# Fitting a minibinder to a Kineococcus polyketide cyclase/dehydrase

Let us begin with the surface the binder covered: the edge of a long β-strand and the largely hydrophobic helices beside it, on a polyketide cyclase/dehydrase from Kineococcus. Every structure and binding outcome here was computed, with no affinity measurement behind it.

The target sequence: MSGRVRHVFDVLTDWPRQTAWVPATVVARPEGGPVGVVGERFVGTTTLGPWVLVDPMEVVARQTPDDDRPGRVSIVKTGDVFGGTVEMVVAPAGTTGGRVRIEWTEHLVVRPRGLALLAACGGALPGLVGRVAFEAVLRRARDDLHGPS

The starting minibinder, 71 residues long: MTVAEAMFAVLSSVLEALLKNAGQRNYVDLIIRLIVDEDDGTVDLDISSIVRDEDGNVVGAARAEATERYN

Folding the sequences together gives this model.
């Protein structure tokens, strides 16, 4: 039970993995920075035709899950187009084995320049986010079990 | 409704509200809750959002739920 929660947490917080999950987006860490701890920085860069959206972030709180507590991460957005915070919680759901709860909470500030970039990206962003989040969770859950589907 | 369709519906509503108020700062609260059940092979989604203008008025709100078997 806790191993599954821990593994889901580790996969979801390995930010560069999102490059494989989020079309048109590269997620990378700056060279030489801390990894897997508070102060970890990472940048999402989305390119759609001539438009480039840069979304730098920093981890400001982190709690690895164990038998006594959920996994938690708190992120601040540090760029010029989006501000605000993200919280993610990963925990067991109920007492039955095999269920993992993931809660992603975002308090986003969208600046007027950010709205121009969102308009240029149009409707592609909402669909891409939904599909990527769903597929990433399903792919990783399957890999964690190493069993038949 | 699939999980992807539910996410798309809510996120599209957020974008529409943001574009209506493009001349000012906007605030978005977004909550995505997933429960992945590996015994049943199901994913449950509950996604909701509120968009507020810079004066604090709600200018958009949306919520959707979906359950999907992924195997």
């Amino acid at each position: 039970m806790s191993g599954r929660v821990r593994h889901v947490f580790d996969v979801l917080t390995d930010w560069p993995r999102q490059t494989a999950w989020v079309p048109a987006t590269v997620v990378a860490r700056p060279e030489g920075g801390p990894v897997g701890v508070v102060g970890e920085r990472f940048v999402g860069t989305t390119t759609l035709g001539p438009w480039v959206l840069v979304d730098p972030m920093e981890v400001v709180a982190r709690q690895t899950p164990d038998d006594d507590r959920p996994g938690r991460v708190s992120i601040v957005k540090t760029g010029d187009v989006f501000g605000g915070t993200v919280e993610m919680v990963v925990a067991p759901a109920g007492t039955t084995g095999g269920r993992v709860r993931i809660e992603w909470t975002e308090h986003l500030v969208v600046r007027p320049r950010g709205l121009a970039l969102l308009a240029a990206c149009g409707g592609a962003l909402p669909g891409l986010v939904g599909r990527v989040a769903f597929e990433a969770v399903l792919r990783r859950a399957r890999d964690d079990l190493h069993g038949p589907s | 409704m699939t999980v992807a369709e539910a996410m798309f519906a809510v996120l599209s509503s957020v974008l529409e509200a943001l574009l209506k108020n493009a001349g000012q700062r906007n605030y978005v609260d977004l909550i995505i809750r997933l429960i992945v059940d590996e015994d049943d092979g199901t994913v449950d989604l509950d996604i909701s959002s509120i968009v507020r203008d810079e004066d604090g008025n709600v200018v958009g709100a949306a919520r959707a739920e979906a359950t999907e078997r992924y195997n």

The binder's first strand and the following loop, from N26 to E38, formed a ladder of backbone hydrogen bonds with the target from V110 back to G98. Alongside, the binder's first helix rested F8, L15, L18 and L19 against the target. Each step changed the best design so far, which we will call the reference, and was judged against it.

## 1. V3R/A22E/V36E

What V3R/A22E/V36E did to predicted binding was weaken it greatly. Binder E36 kept its backbone bond to target V100 and added a salt bridge to R4 and a hydrogen bond to H146. Binder R3 reached target L138, while position 22 still only grazed L115. Placing charges near hydrophobic side chains may have cost more than the new bonds repaid. The start remained the reference.

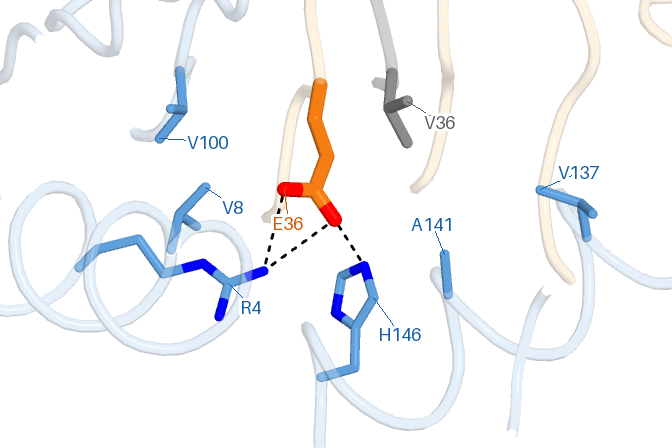
V36E near target R4, V100 and H146, with the old side chain gray, the new one orange and target residues blue. The close-ups each come from a single predicted structure, whose polar contacts are dashed; a bond that most other predictions lack is treated as absent in the text.

## 2. F8Y/N26A/V43T

With F8Y/N26A/V43T, predicted binding went up. In the binder's helix, Y8 kept target G127 and also met R131, a plausible neighbor for a ring with a polar tip. Binder A26 preserved the bond to target V110, which needed only backbone atoms. Position 43 traded a faint contact with target L138 for one with R142. No substitution could be credited alone, and all three entered the new reference.

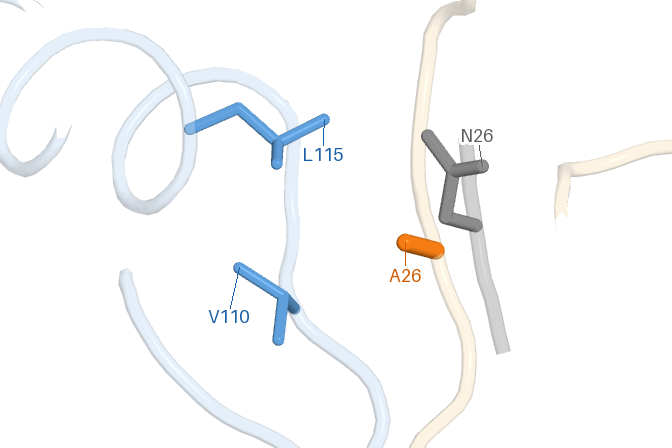
N26A beside target V110 and L115.

## 3. L34I/E38F/S48A

The computed outcome for L34I/E38F/S48A, compared with the reference, was a wash. In the binder's loop, E38 had leaned on target R4, whereas F38 also spread over V8, V100, R142, L145 and H146. Binder I34 added side-chain contact with target I102 and F134, and position 48 stayed out of the interface. The contacts did not explain why this extra packing brought no benefit, and the reference stood.

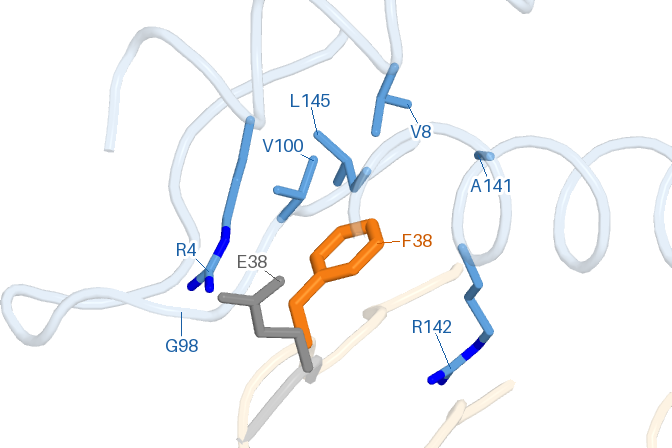
E38F among target R4, V8, V100, R142 and L145.

## 4. L11M/E38F/G41R

Against the target, the L11M/E38F/G41R form was predicted to perform better than the reference. Binder F38 again settled among target R4, V8, V100, L145 and H146, and M11 lay against target F134 as leucine had. Where glycine had offered no lasting contact, binder R41 touched and hydrogen-bonded to target H146. Binder Y70 also bonded to that histidine, and E68 formed a salt bridge with target R142.

Since E38F had already appeared in a tie, this polar network may have mattered, though nothing isolated it. The variant became the reference.

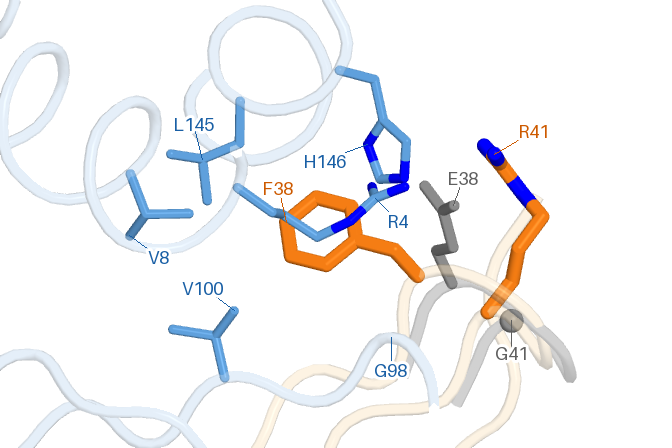
E38F and G41R with target R4, V8, V100, L145 and H146.

## 5. Y8W/L30H/I35W

The Y8W/L30H/I35W variant showed poorer modelled binding and was dropped. Binder Y8 had covered target G130 and F134, but W8 sat against G127 and R131. The helix also lost the contact of M11 with target F134 and the salt bridge from E5 to target R131. Binder H30 and W35 kept their strand partners, so the larger ring at position 8 may have unseated the helix.

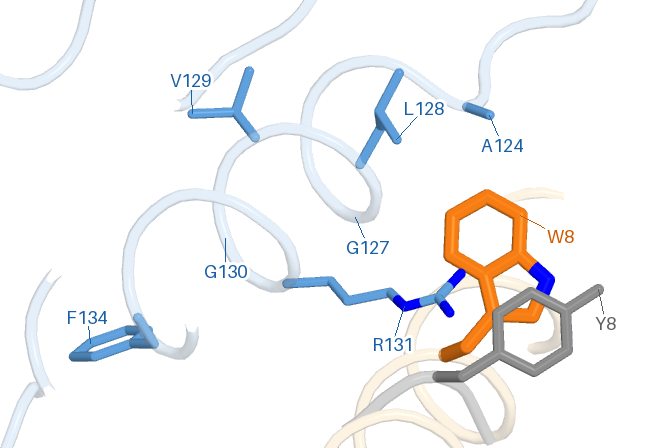
Y8W near target G127, G130, R131 and F134.

## 6. L18F/R25K/A26P

Set against the reference, L18F/R25K/A26P came out worse in the prediction. Proline has no amide hydrogen to donate, which probably explained why binder position 26 lost its backbone bond to target V110. Binder F18 kept target V110 but let go of L118, and the binder shifted. K25 removed a close approach to the like-charged target R111, but that did not rescue the variant.

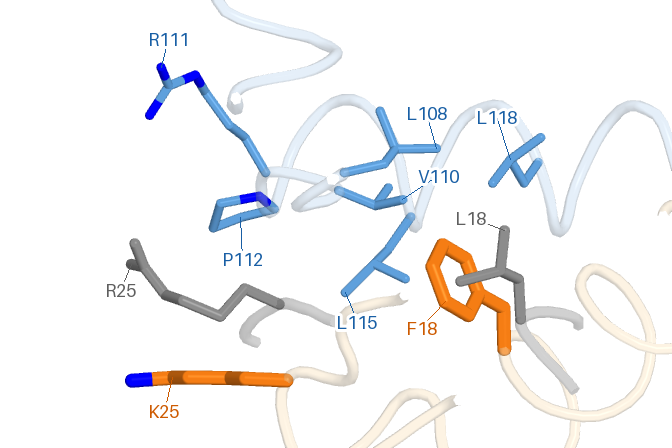
L18F and R25K near target V110, R111 and L118.

## 7. A26E/R33N/E68R

The predicted effect of A26E/R33N/E68R was to weaken binding sharply. Binder E26 lost the backbone bond to target V110, and the strand slipped by two residues, pairing binder V28 with V110 and binder L30 with L108. Position 33 left target E103 for a hydrogen bond to T105. At position 68, a salt bridge with target R142 became a meeting of positive charges. Both the slip and the repulsion were plausible causes.

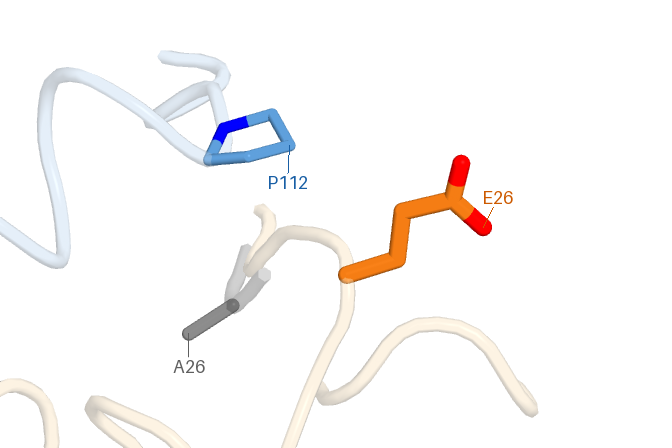
A26E near target P112, with the old binder laid onto the new pose.

## 8. L15V/F38R/R41I

For L15V/F38R/R41I, expected binding went down. The binder's shorter V15 no longer reached target L125. Binder R38 found a hydrogen bond to target S149, but abandoned the hydrophobic pocket and brought its charge close to target R4. Isoleucine at 41 could not make arginine's hydrogen bond to target H146, and the bonds from binder E68 and Y70 disappeared too.

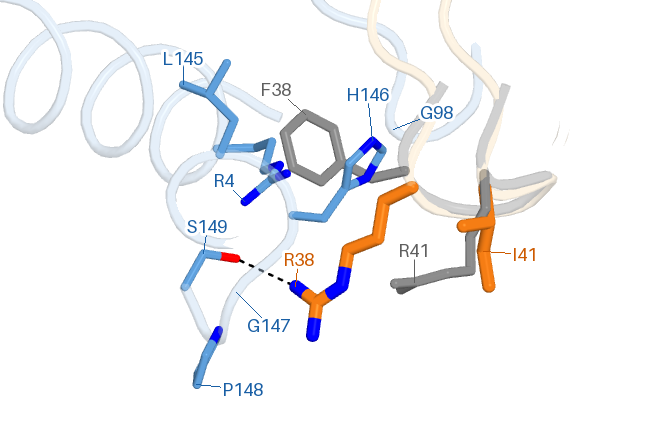
F38R and R41I with target R4, L145, H146 and S149.

## 9. Q24N/A26I/I31L

Relative to the reference, Q24N/A26I/I31L amounted to a predicted loss. Binder I26 kept the backbone bond to target V110 and added contact with L115, while positions 24 and 31 remained marginal. Farther away, binder V3, E5 and Y8 lost their respective contacts with target L138, R131 and G130. Extra bulk at 26 may have nudged the helix, so that a local gain carried a distant cost.

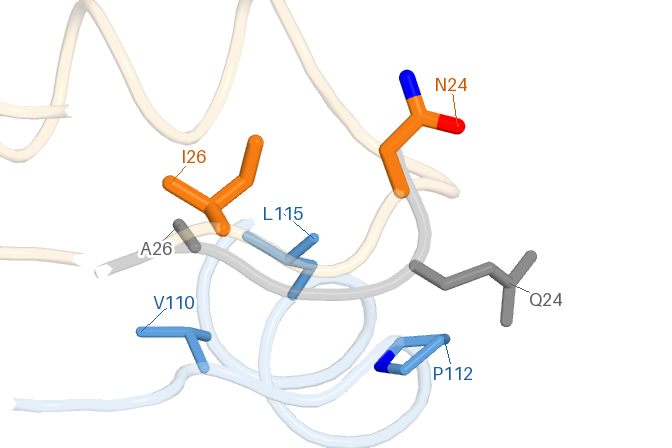
A26I and Q24N beside target V110, P112 and L115.

## 10. M11F/R25H/L30N

The M11F/R25H/L30N form performed on a par with the reference in the modelling. Binder F11 still met target F134. H25 replaced the charge conflict with target R111 by resting against R111 and P112, and binder N30 added a hydrogen bond to target E106 while keeping the backbone one. These substitutions seemed tolerated together, but were not carried forward.

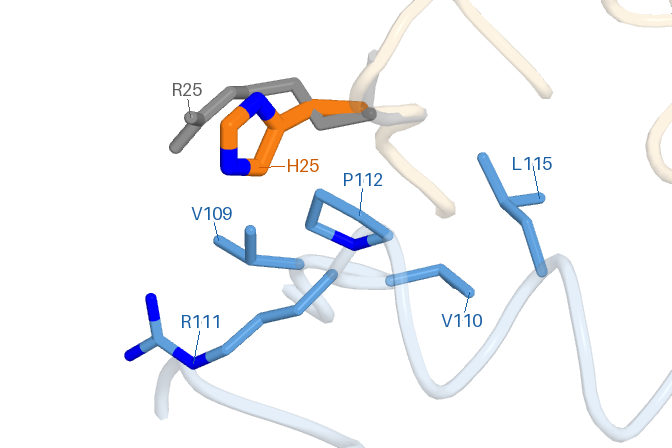
R25H beside target R111 and P112.

## 11. A4R/Y27E/R41F

The A4R/Y27E/R41F variant showed poorer predicted binding. The binder's new arginine formed a salt bridge with target E135, but also approached the positive R139. Position 27 gave up target V109 for a hydrogen bond to H107. Binder F41 still touched target H146 without hydrogen-bonding to it, and binder E5 lost its bridge to target R131. The new polar bonds apparently failed to cover those costs.

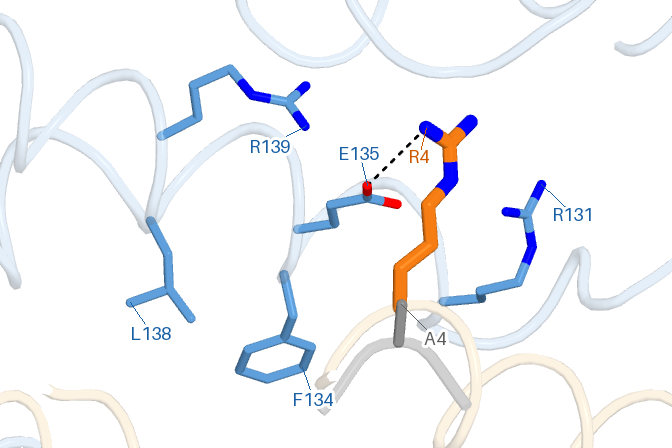
Binder A4R near target R131, E135 and R139.

## 12. L18H/L30Y/D39E

In the computed comparison, L18H/L30Y/D39E finished far below the reference. The binder sat differently, with Y30 backbone-bonded to target L108 instead of E106 and its ring against L108 and V110. Binder H18 touched target L115, having left V110 and L118, a nonpolar patch that probably suited leucine better. Binder E39 gained a salt bridge to target R99, but within this rearranged complex.

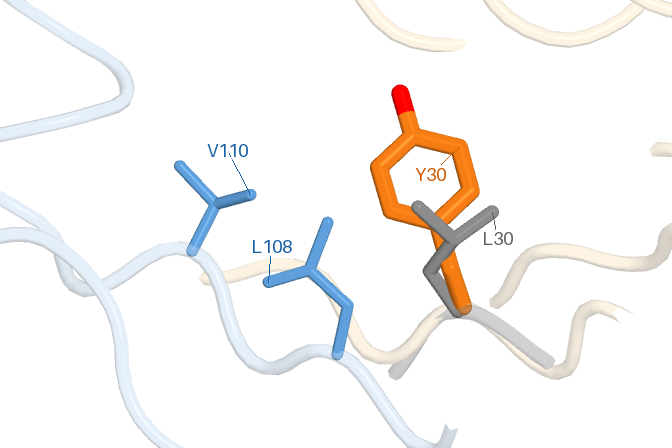
L30Y with target L108 and V110, the old binder overlaid on the new pose.

## 13. L18I/V36R/R41K

What L18I/V36R/R41K did was severely weaken expected binding. In the reference, binder L18 had met target V110 and L118, V36 had paired with target V100, and R41 had bonded to target H146. The variant could not be placed reliably, so there were no new contacts to interpret. As in step 1, a charge at 36 accompanied a large loss, which was only suggestive.

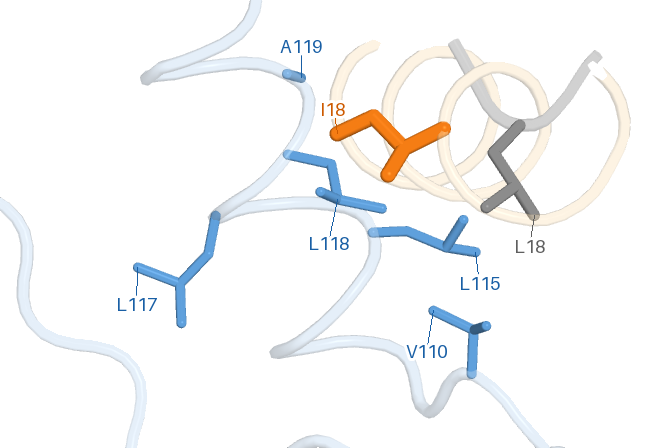
L18I near target V110, L115 and L118, with the variant laid onto the earlier design's pose.

## 14. Q24F/F38L/E68L

With Q24F/F38L/E68L, modelled binding fell steeply. Binder L38 touched target R4, R142 and L145 but missed V8, V100 and H146, which the ring had reached. Uncharged L68 lost the salt bridge to target R142, and binder Y8 came away from target G130 and F134. Closer contact between binder F24 and target P112 seemed small compensation.

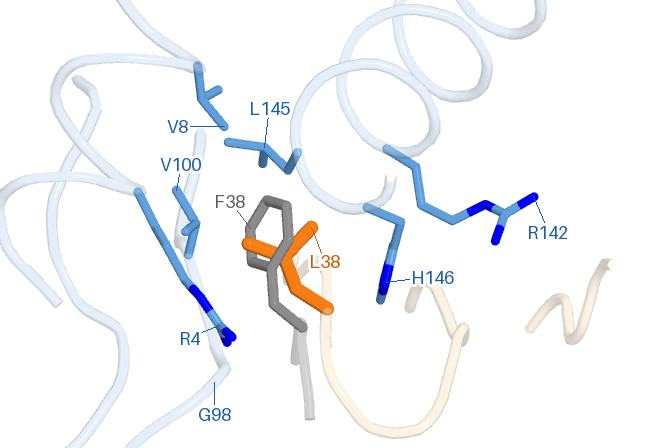
F38L among target R4, V8, V100, R142 and L145.

## 15. L18H/L19Q/L30F

The predicted result for L18H/L19Q/L30F, next to the reference, was a heavy loss. Binder H18 again moved to target L115, and Q19 lost leucine's hold on target L118 and G122. The strand slipped as well, pairing binder F30 with target L108. This echoed step 12, but both variants combined histidine at 18 with a large ring at 30, so the two effects could not be separated.

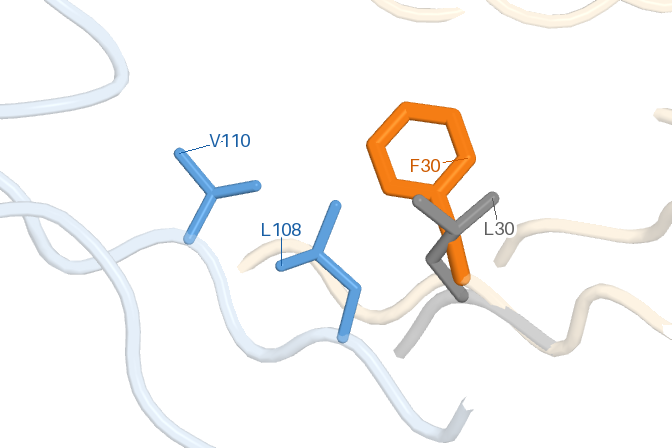
L30F with target L108 and V110, the old binder superimposed on the new pose.

## 16. V28Y/R33K/D39Y

The V28Y/R33K/D39Y form was computed to perform far worse than the reference. Binder V28 had both bonded to and nestled against target L108, R33 had touched target E103, and D39 had brushed target G98. No trustworthy arrangement emerged for the variant. Tyrosine might have been too large for valine's place, but that remained a guess.

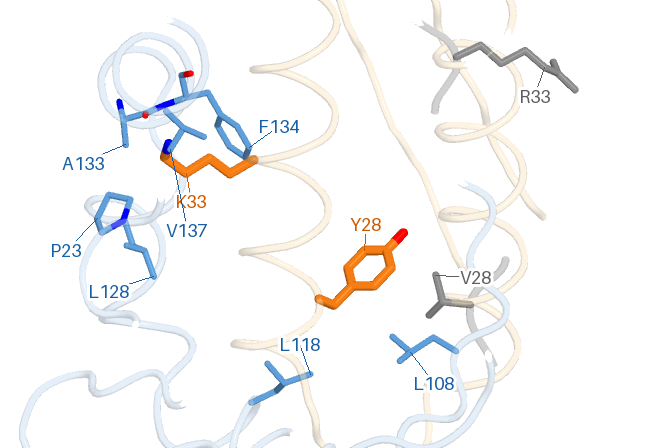
V28Y and R33K with target L108, L118 and F134, the variant placed in the earlier design's pose.

## 17. Y8F/Y27L/F38E

The Y8F/Y27L/F38E variant showed weaker binding in the prediction. Binder E38 made a salt bridge with target R4 but lost V8, V100 and H146. Without its hydroxyl, the ring at position 8 moved from target G130 and F134 to R131, while binder L27 kept target V109. The two returns to starting residues therefore looked the likelier causes.

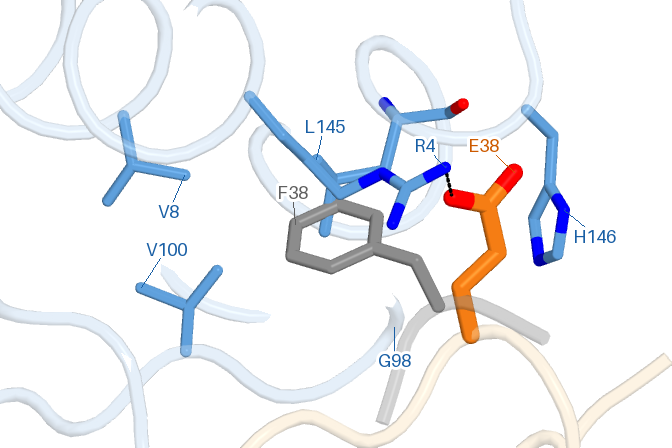
F38E among target R4, V8, V100, L145 and H146.

## 18. L18F/L19A/F38Y

Weighed against the reference, L18F/L19A/F38Y was predicted to bind worse. Binder F18 kept leucine's partners and added target L115, but the small A19 lost target L118 and G122. Binder Y38 hydrogen-bonded to the backbone of target L145 while losing V8. The forfeited hydrophobic contacts may have outweighed the additions, and the reference was kept.

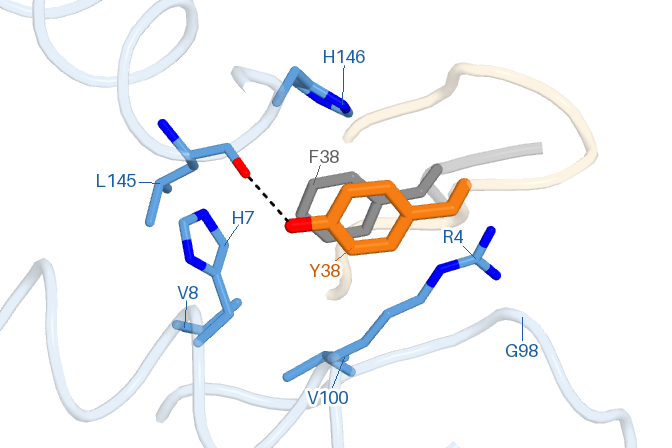
F38Y among target R4, V8, V100, L145 and H146.

## What this target wanted from a binder

The best design overall came from step 4. It carried F8Y/L11M/N26A/E38F/G41R/V43T, had a confidently modelled interface, and was predicted to bind better than the start.

Its sequence: MTVAEAMYAVMSSVLEALLKNAGQRAYVDLIIRLIVDFDDRTTDLDISSIVRDEDGNVVGAARAEATERYN

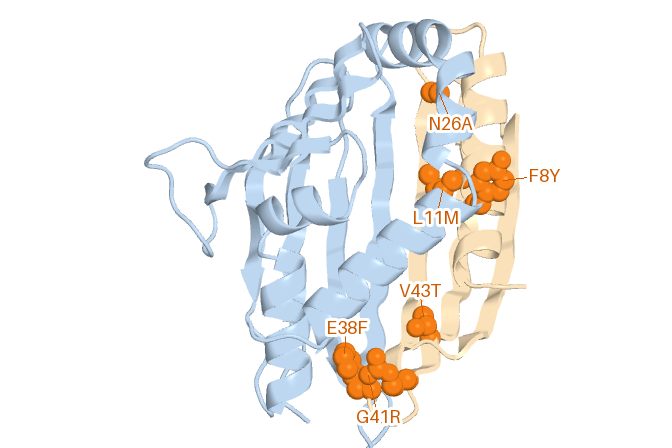
The whole final complex, with the target pale blue, the binder pale orange and side chains that differ from the start as orange spheres.

Because substitutions always came in groups, the lessons for single positions were inferences. The predictions favored a binder strand held in register from A26 to V36, opposite target V110 to V100. That went with a small alanine at 26, valines at 28 and 36, and leucine at 30, where asparagine was also tolerated.

On the binder's helix, they favored leucines at 15, 18 and 19 for the hydrophobic surface around target V110, L118 and L125. Tyrosine at 8 and a nonpolar side chain at 11 covered target F134, while glutamate at 5 paired with target R131.

Beyond the strand, they favored phenylalanine at 38 in the pocket lined by target V8, V100 and L145, together with a polar rim: binder R41 and Y70 on target H146, and binder E68 opposite target R142.

The things to avoid, by these predictions, were proline or larger side chains at 26, large rings at 28 or 30, charge at 36 or 38, and replacing the helix leucines or the acid at 68. They favored keeping the strand register and hydrophobic packing intact over adding a salt bridge at their expense.